# Mutations in a nanobody modelled against a Vibrio HPt domain

The nanobody covered a helical surface of an HPt domain-containing protein from Vibrio, where exposed hydrophobic side chains lay beside a stretch of small residues and several charged groups. A structure prediction model supplied every structure and outcome described here, and no binding was measured.

Target sequence: MDEFNLLQNDKIVSLSAQVGEEMMSALLDLFKQELQQYIGQVESIDINSQTREQIARTCHAIKGSAPSFGAILLTEKAAEMDGFYKQQRFSEFDQQCAGLLSILRRTVYKLEQLQQQLR

Starting nanobody (VHH) sequence: QVQLVESGGGLVRTGGSLRLSCAASGSEYSYYITKWYRQAPGLQREWIATIFPRGLVFYASSVEGRFTGSRENEETVYLYLNNLEPEDTAVYYCEVFELSTLKSYWGQGTQVTVSS

Predicted complex (target, then binder):
């Protein structure tokens, strides 16, 4: 279940069919680079009011891009954290940061495996 | 539904420049591939540039070095047309492809006319 919702192959295949293999390869590289940047932002942070705002902006960006690639777990975690931030539920927000980081890392790993299969 | 506004066309002399824009709205989380095309009277539509969600740009060989695409933000892209020649006269169109829905939207087109 977790592996299926980490990166949905059917969504990737559908997108690839619409844009073509060359364009799809570039999109997957772009998405992976975005996630690697987000990992760096989340893992190196001491949580305070300024850094919570930065992580919340990262969650917003993930909500924009992740659905297009079928990254369901990542989308759901980002939406949950974005909700906690908007409601000023900062303790609950902070508690989710480790989970976000874990899902980000697992998603990047899955993308790398997918990219090798699509060669 | 995504709504498109194209602008920036007009009449210029050979060697002149124009900036075209394509603004897409109507989605809460905009994540688009935007493509520019042109069509001169009696000719087939020609792809000229593709602009990715985060601003990476690919160009047709016919315009590379003269035209520059850029992404201002998630909704708006520009196409800078430099060193224009009479054969660049055409209607220029943007196509916005929304990745999350796999749907394409087309602008109405903007006329570019290059006089000698």

Residues were numbered sequentially along each chain, rather than by an antibody scheme. Initially, the binder's CDR1 loop placed Tyr29 and Tyr31 over the target's His60 to Phe69 stretch. CDR2 lay across target Met23, Ala26, Leu27 and Leu30, with binder Arg54 forming a salt bridge to target Glu34. CDR3 covered the area around target Leu15. Each variant was made from, and compared with, the best design up to that point, called the template.

## 1. F52L

With F52L in CDR2, the variant ranked higher than the starting design. The binder's phenylalanine had rested against target Met23, Ala26 and Leu27, whereas leucine kept only Met23. The shorter reach did not explain the gain, although a smaller aliphatic side chain may have fitted this hydrophobic patch more easily than a rigid ring. Leu52 was carried forward.

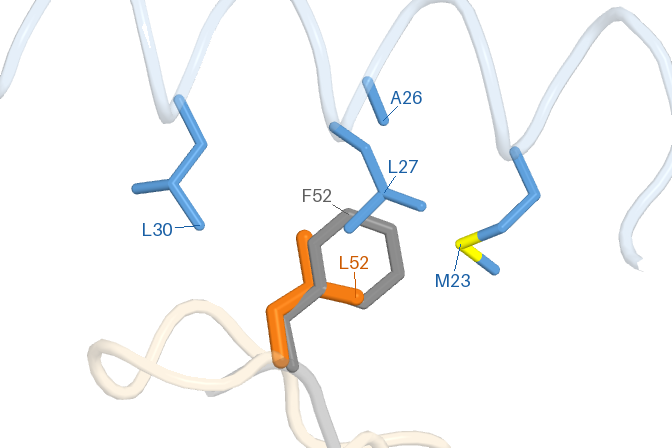
F52L beside target Met23, Ala26, Leu27 and Leu30, with the old side chain in gray, the new one in orange and target residues in blue. Each close-up shows one of several predicted models, with close polar atoms joined by dashes; a bond that most other predictions lack is treated as absent in the text.

## 2. P53T

P53T, also in CDR2, made the modelled interaction much weaker. Proline had only grazed target Leu27 and Leu30, and threonine grazed Leu30 alone. Nearby CDR2 residues gained contacts, but binder Tyr31 lost target Ser68 and binder Ile33 lost target Met23. Proline restricts the backbone, so its value probably lay in shaping the loop. The template was kept.

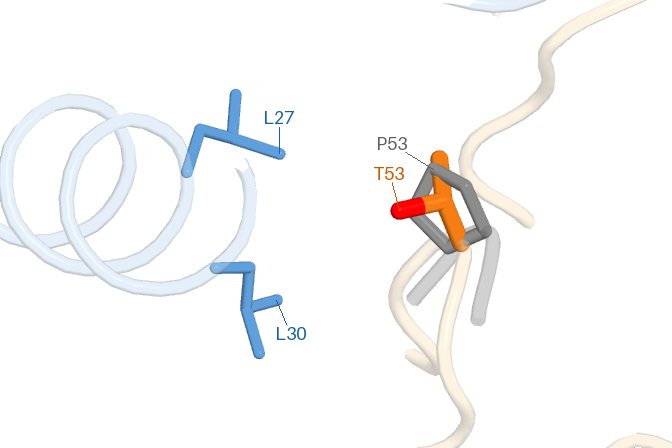
P53T with target Leu27 and Leu30.

## 3. Y31F and F97Y

Combining Y31F in CDR1 with F97Y in CDR3 gave a lower-ranking variant. Without its hydroxyl, binder residue 31 retained target Ser65, Ser68 and Phe69 but lost Gly64. Binder Phe97 had covered target Leu15, Gln18 and Val19, while tyrosine merely brushed Gln18, perhaps because its hydroxyl suited the greasy surface poorly. Binder Ile33 also lost hydrophobic contacts. Neither mutation could be blamed individually, and both were dropped.

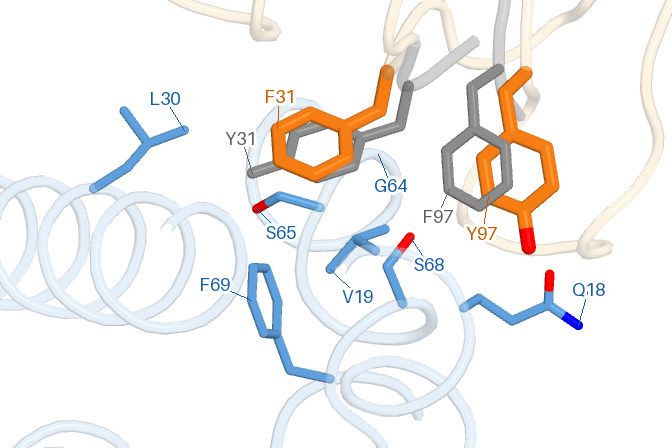
Y31F and F97Y with target Gln18, Val19, Gly64, Ser65, Ser68 and Phe69.

## 4. Y29D, Y31R and R54S

The variant carrying Y29D and Y31R in CDR1 and R54S in CDR2 ranked far lower. In the template, the two binder tyrosines had covered target residues from His60 to Phe69, and binder Arg54 had paired with target Glu34. The variant could not be placed reliably, so its contacts were unknown. Removing two rings and a salt bridge together plausibly left too little to anchor it, and the template stood.

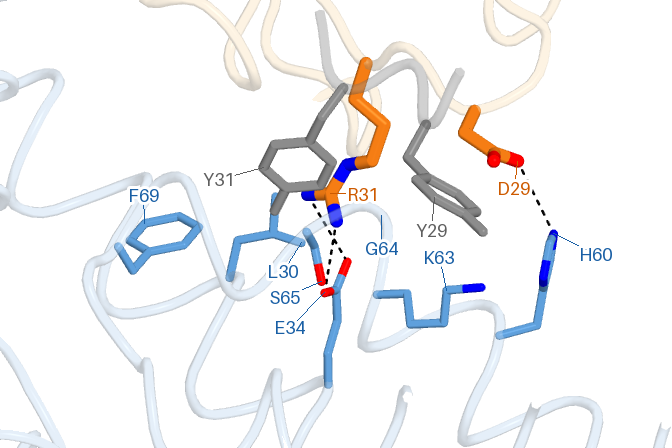
Y31R and Y29D with target Glu34, His60, Lys63, Gly64, Ser65 and Phe69.

## 5. S100A

S100A in CDR3 left the ranking essentially unchanged. Binder residue 100 hydrogen-bonded to target Lys11 and Ser68 through its backbone, which alanine did equally well, suggesting that the hydroxyl was dispensable. Binder Tyr29 lost its contacts with target His60 and Lys63 at no evident cost. Serine was retained.

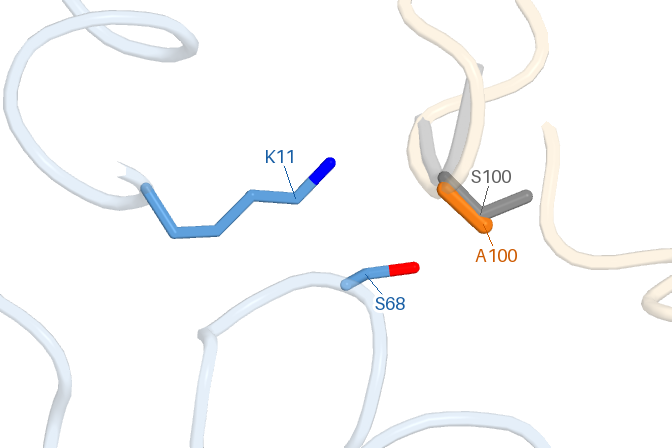
S100A with target Lys11 and Ser68.

## 6. F58K, L99M and L102I

F58K in CDR2, together with L99M and L102I in CDR3, strengthened the modelled interaction. Binder Phe58 had scarcely reached target Ala26, whereas lysine formed a salt bridge with Glu22 and lay against Met23. Binder Met99 kept leucine's contacts with target Leu15 and Leu27, extended to Ser68 and Phe69, and made backbone hydrogen bonds to Ser68. Binder residue 102 left target Ser14, Leu15 and Gln18 for Lys11, Pro67 and Ser68.

The whole nanobody shifted, bringing its Glu28 to target His60 and drawing its Tyr31 away from target Ser68 and Phe69. The new charge pair and methionine's flexible reach may both have helped, but their effects were not separated. This variant became the template.

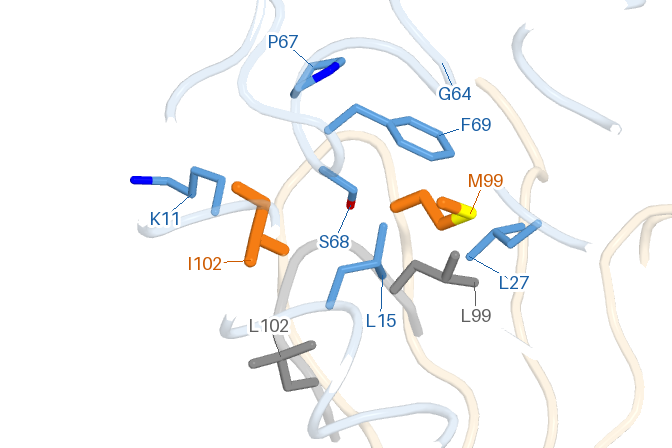
L99M and L102I with target Lys11, Leu15, Leu27, Pro67, Ser68 and Phe69.

## 7. Y29K, Y31F and I102Y

The ranking fell when Y29K and Y31F in CDR1 were joined by I102Y in CDR3. Binder Tyr29 had lain over target His60, Lys63 and Gly64, but lysine found no stable partner, possibly being repelled by Lys63. Binder Phe31 lacked the hydroxyl that now bonded to target Glu34. Binder Tyr102 hydrogen-bonded to the target backbone at Lys11 and Ser68 but gave up Pro67. Any of these losses could have contributed, and none of the mutations was kept.

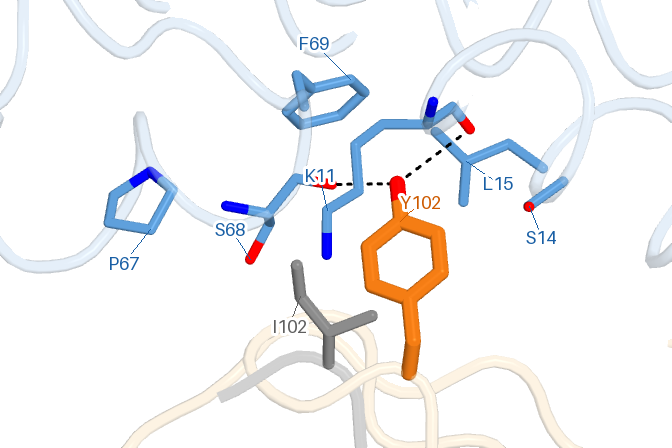
I102Y with target Lys11, Ser14, Leu15, Pro67, Ser68 and Phe69.

## 8. S30P and L56R

S30P in CDR1 and L56R in CDR2 produced a higher-ranking variant. Binder residue 30 made no lasting target contact as either serine or proline. Binder Leu56 had touched only target Met23, while arginine kept that contact, added Ala26 and joined binder Lys58 in pairing with target Glu22. A long side chain with a charged tip suited this border between hydrophobic and acidic surface, though proline may also have helped by stiffening CDR1. Both mutations entered the template.

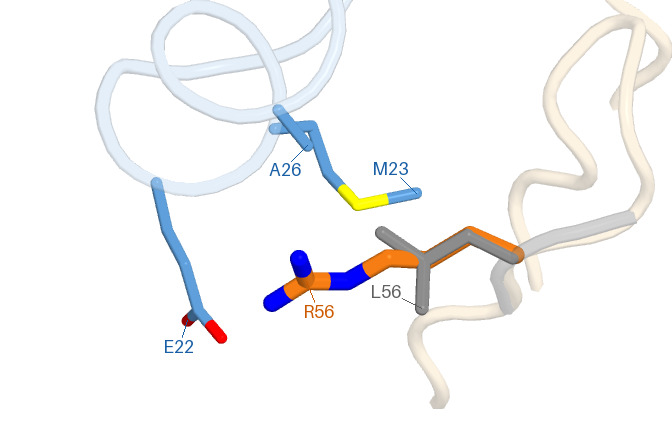
L56R with target Glu22, Met23 and Ala26.

## 9. V57L and S100G

V57L in CDR2 with S100G in CDR3 made no appreciable difference to the ranking. Binder residue 57 only skimmed target Met23 in either form. Binder Gly100 lost serine's packing against target Gly64 but preserved the hydrogen bond between their backbones, again suggesting that the main chain mattered most here. The template was unchanged.

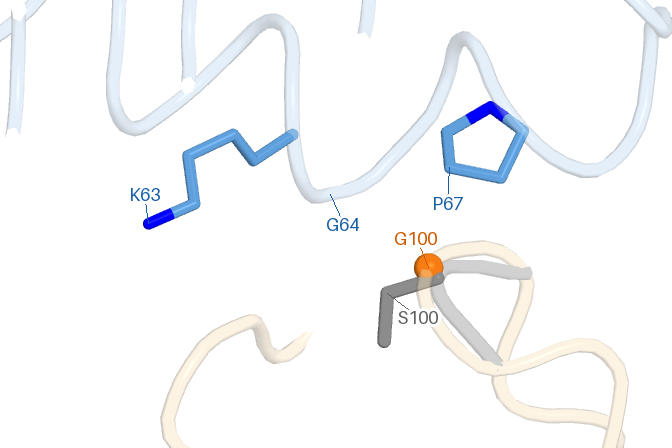
S100G with target Lys63, Gly64 and Pro67.

## 10. R54L

The modelled interaction weakened sharply with R54L in CDR2. Arginine had lain along target Leu30 and formed a salt bridge with Glu34, whereas the shorter, uncharged leucine hardly reached either. The nanobody moved, and its Glu28 and Tyr29 lost their hold on target His60. This single mutation suggested that the salt bridge helped to set the overall orientation. Arg54 stayed.

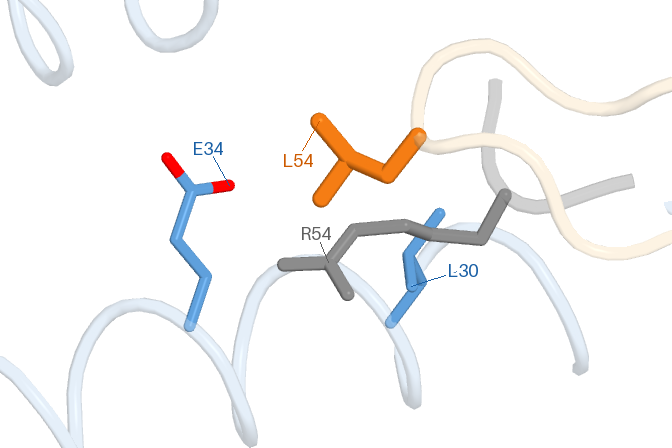
R54L with target Leu30 and Glu34.

## 11. I102F

I102F in CDR3 ranked below the template. Phenylalanine kept isoleucine's contacts with target Lys11 and Ser68 but, like tyrosine earlier, lost Pro67. A compact, branched side chain appeared to fit against that proline better than a flat ring, and isoleucine was retained.

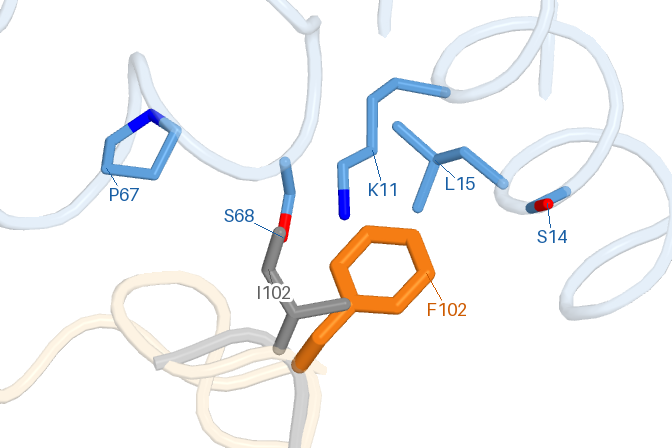
I102F with target Lys11, Ser14, Leu15, Pro67 and Ser68.

## 12. K35Y and F97H

A variant with K35Y in CDR1 and F97H in CDR3 ranked about level with the template. Binder Lys35 had hydrogen-bonded to both the side chain and backbone of target Gln18; tyrosine kept one bond and lay against Gln18 and Val19. Binder residue 97 exchanged packing against target Gln18 for hydrogen bonds to Gln18 and Ser68, while binder Met99 lost target Leu15. Gains and losses may have cancelled, and neither mutation was adopted.

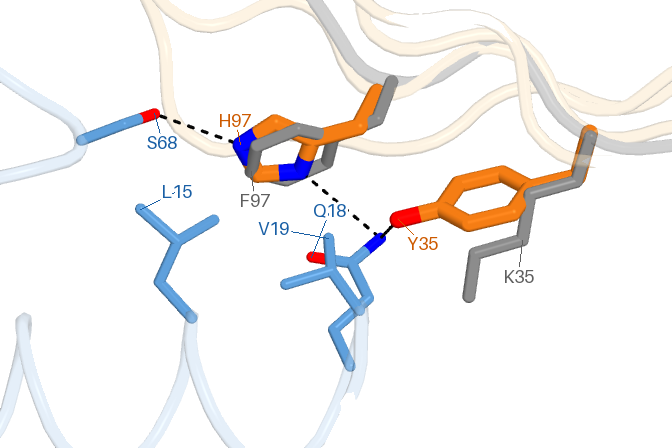
F97H and K35Y with target Leu15, Gln18, Val19 and Ser68.

## 13. L52I

After L52I in CDR2, the modelled interaction was about as strong as before. Binder Leu52 by now touched target Met23, Ala26 and Leu27, and isoleucine reached the same residues. The patch seemed indifferent to branching at this size. Leucine remained in the template.

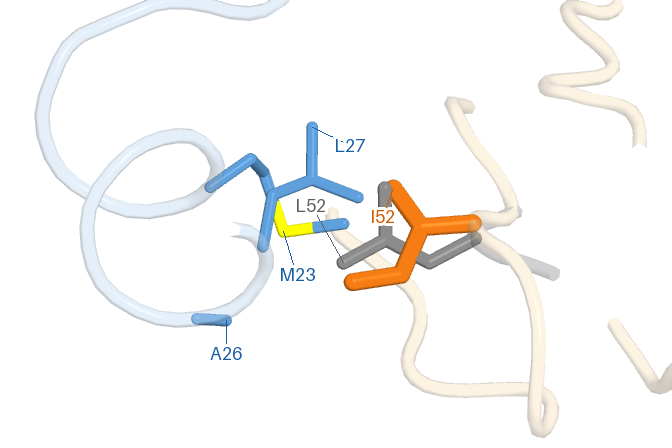
L52I with target Met23, Ala26 and Leu27.

## 14. E28M, K35R and I102L

E28M and K35R in CDR1, combined with I102L in CDR3, lowered the ranking greatly. Binder Met28 lost glutamate's salt bridge to target Lys86 and the backbone hydrogen bond to His60. Binder Arg35 made only glancing contact with target Gln18 and Val19, without lysine's hydrogen bonds. Binder Leu102 left target Lys11, Pro67 and Ser68 for Ser14 and Leu15, and the nanobody shifted. With several anchors lost at once, no single cause could be assigned, and the variant was discarded.

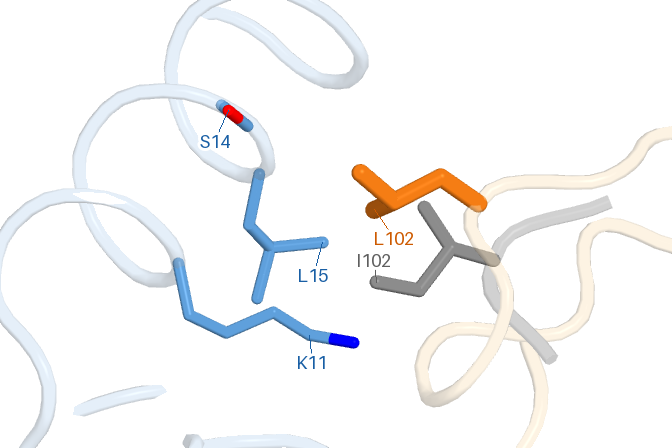
I102L with target Lys11, Ser14 and Leu15, the old binder being overlaid on the new pose.

## 15. Y31H

Y31H in CDR1 weakened the modelled interaction. Histidine still sat against target Gly64 and Ser65 but did not reproduce tyrosine's hydrogen bond to Glu34, probably because it was too short to span both sites. Binder Tyr29 and Met99 also lost contacts with target Gly64 and Leu15, respectively. Tyr31 was kept.

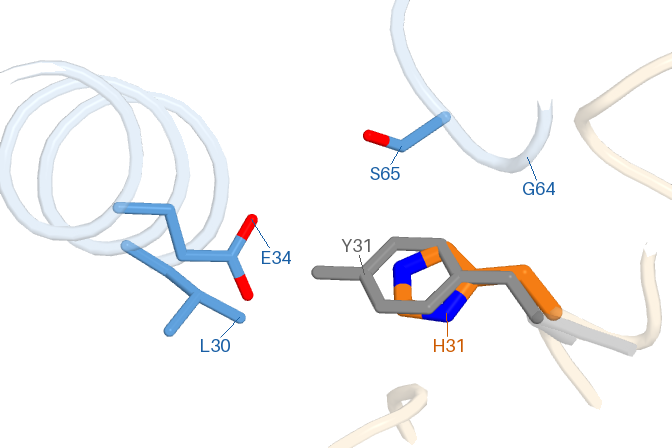
Y31H with target Leu30, Glu34, Gly64 and Ser65.

## 16. L52F

L52F, which restored the starting CDR2 residue, ranked far below the template. The ring kept target Met23 and Leu27 but exchanged Ala26 for Leu30. The nanobody was displaced, with its Glu28 and Tyr29 leaving target His60. Together with F52L and L52I, this suggested that phenylalanine was too bulky here, and leucine stayed.

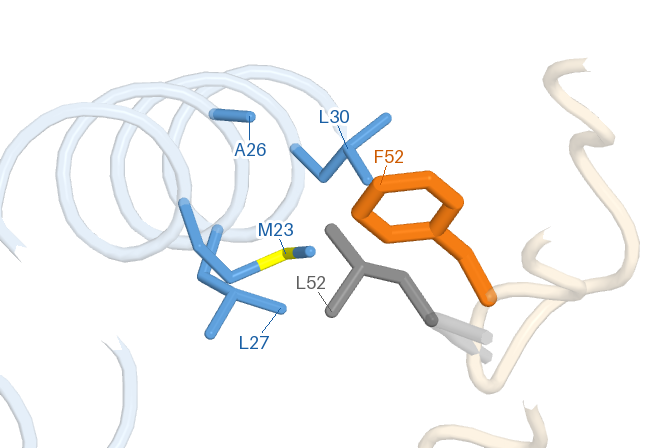
L52F with target Met23, Ala26, Leu27 and Leu30.

## 17. I102K

With I102K in CDR3, the modelled interaction became much weaker. Lysine abandoned isoleucine's site at target Lys11, Pro67 and Ser68, instead hydrogen-bonding to Ser14 and lying against Leu15. The pose changed, and binder Tyr31 lost its bond to target Glu34. Repulsion from target Lys11 may have compounded the loss of hydrophobic fit. The mutation was not kept.

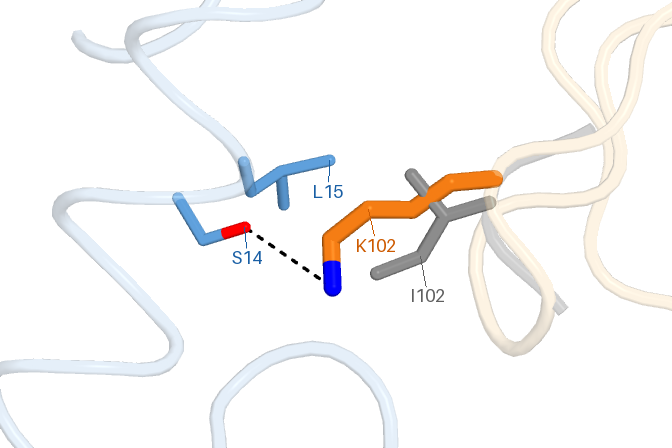
I102K with target Ser14 and Leu15, the old binder being overlaid on the new pose.

## The final design

Variant 8 was the best overall. It carried S30P, F52L, L56R, F58K, L99M and L102I, ranked far higher than the starting design and had a confidently predicted interface.

Final nanobody sequence: QVQLVESGGGLVRTGGSLRLSCAASGSEYPYYITKWYRQAPGLQREWIATILPRGRVKYASSVEGRFTGSRENEETVYLYLNNLEPEDTAVYYCEVFEMSTIKSYWGQGTQVTVSS

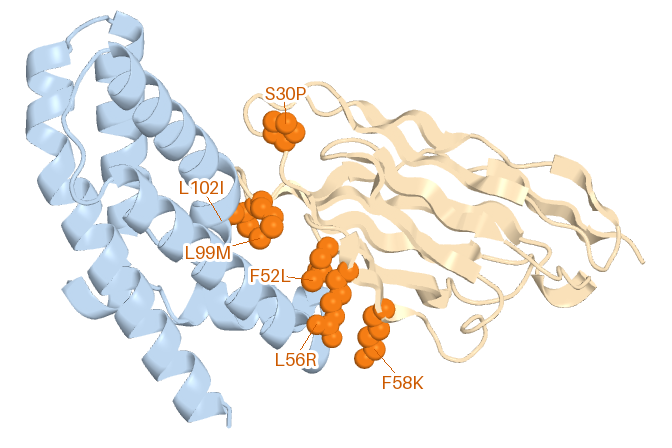
The final complex, with the target in pale blue, the binder in pale orange and side chains differing from the start as orange spheres.

## What the predictions favored

In CDR2, the predictions favored leucine or isoleucine at binder position 52 over target Met23, Ala26 and Leu27, followed by proline at 53 and arginine at 54 to meet target Glu34. Basic residues at binder positions 56 and 58 complemented target Glu22, although both arrived alongside other mutations.

In CDR1, they favored Tyr31, whose ring covered target Gly64 and Ser65 while its hydroxyl reached Glu34. Binder Glu28 near target Lys86 and binder Tyr29 over target His60 and Lys63 were also worth preserving, on less direct evidence. In CDR3, the preferred arrangement had Met99 spanning target Leu15 and Phe69, and Ile102 against target Lys11 and Pro67. Binder position 100 accepted small residues, and some variation was tolerated at 35, 57 and 97.

The changes to avoid in the binder were phenylalanine at 52, threonine at 53, loss of the charge at 54, histidine at 31, and an aromatic ring or lysine at 102.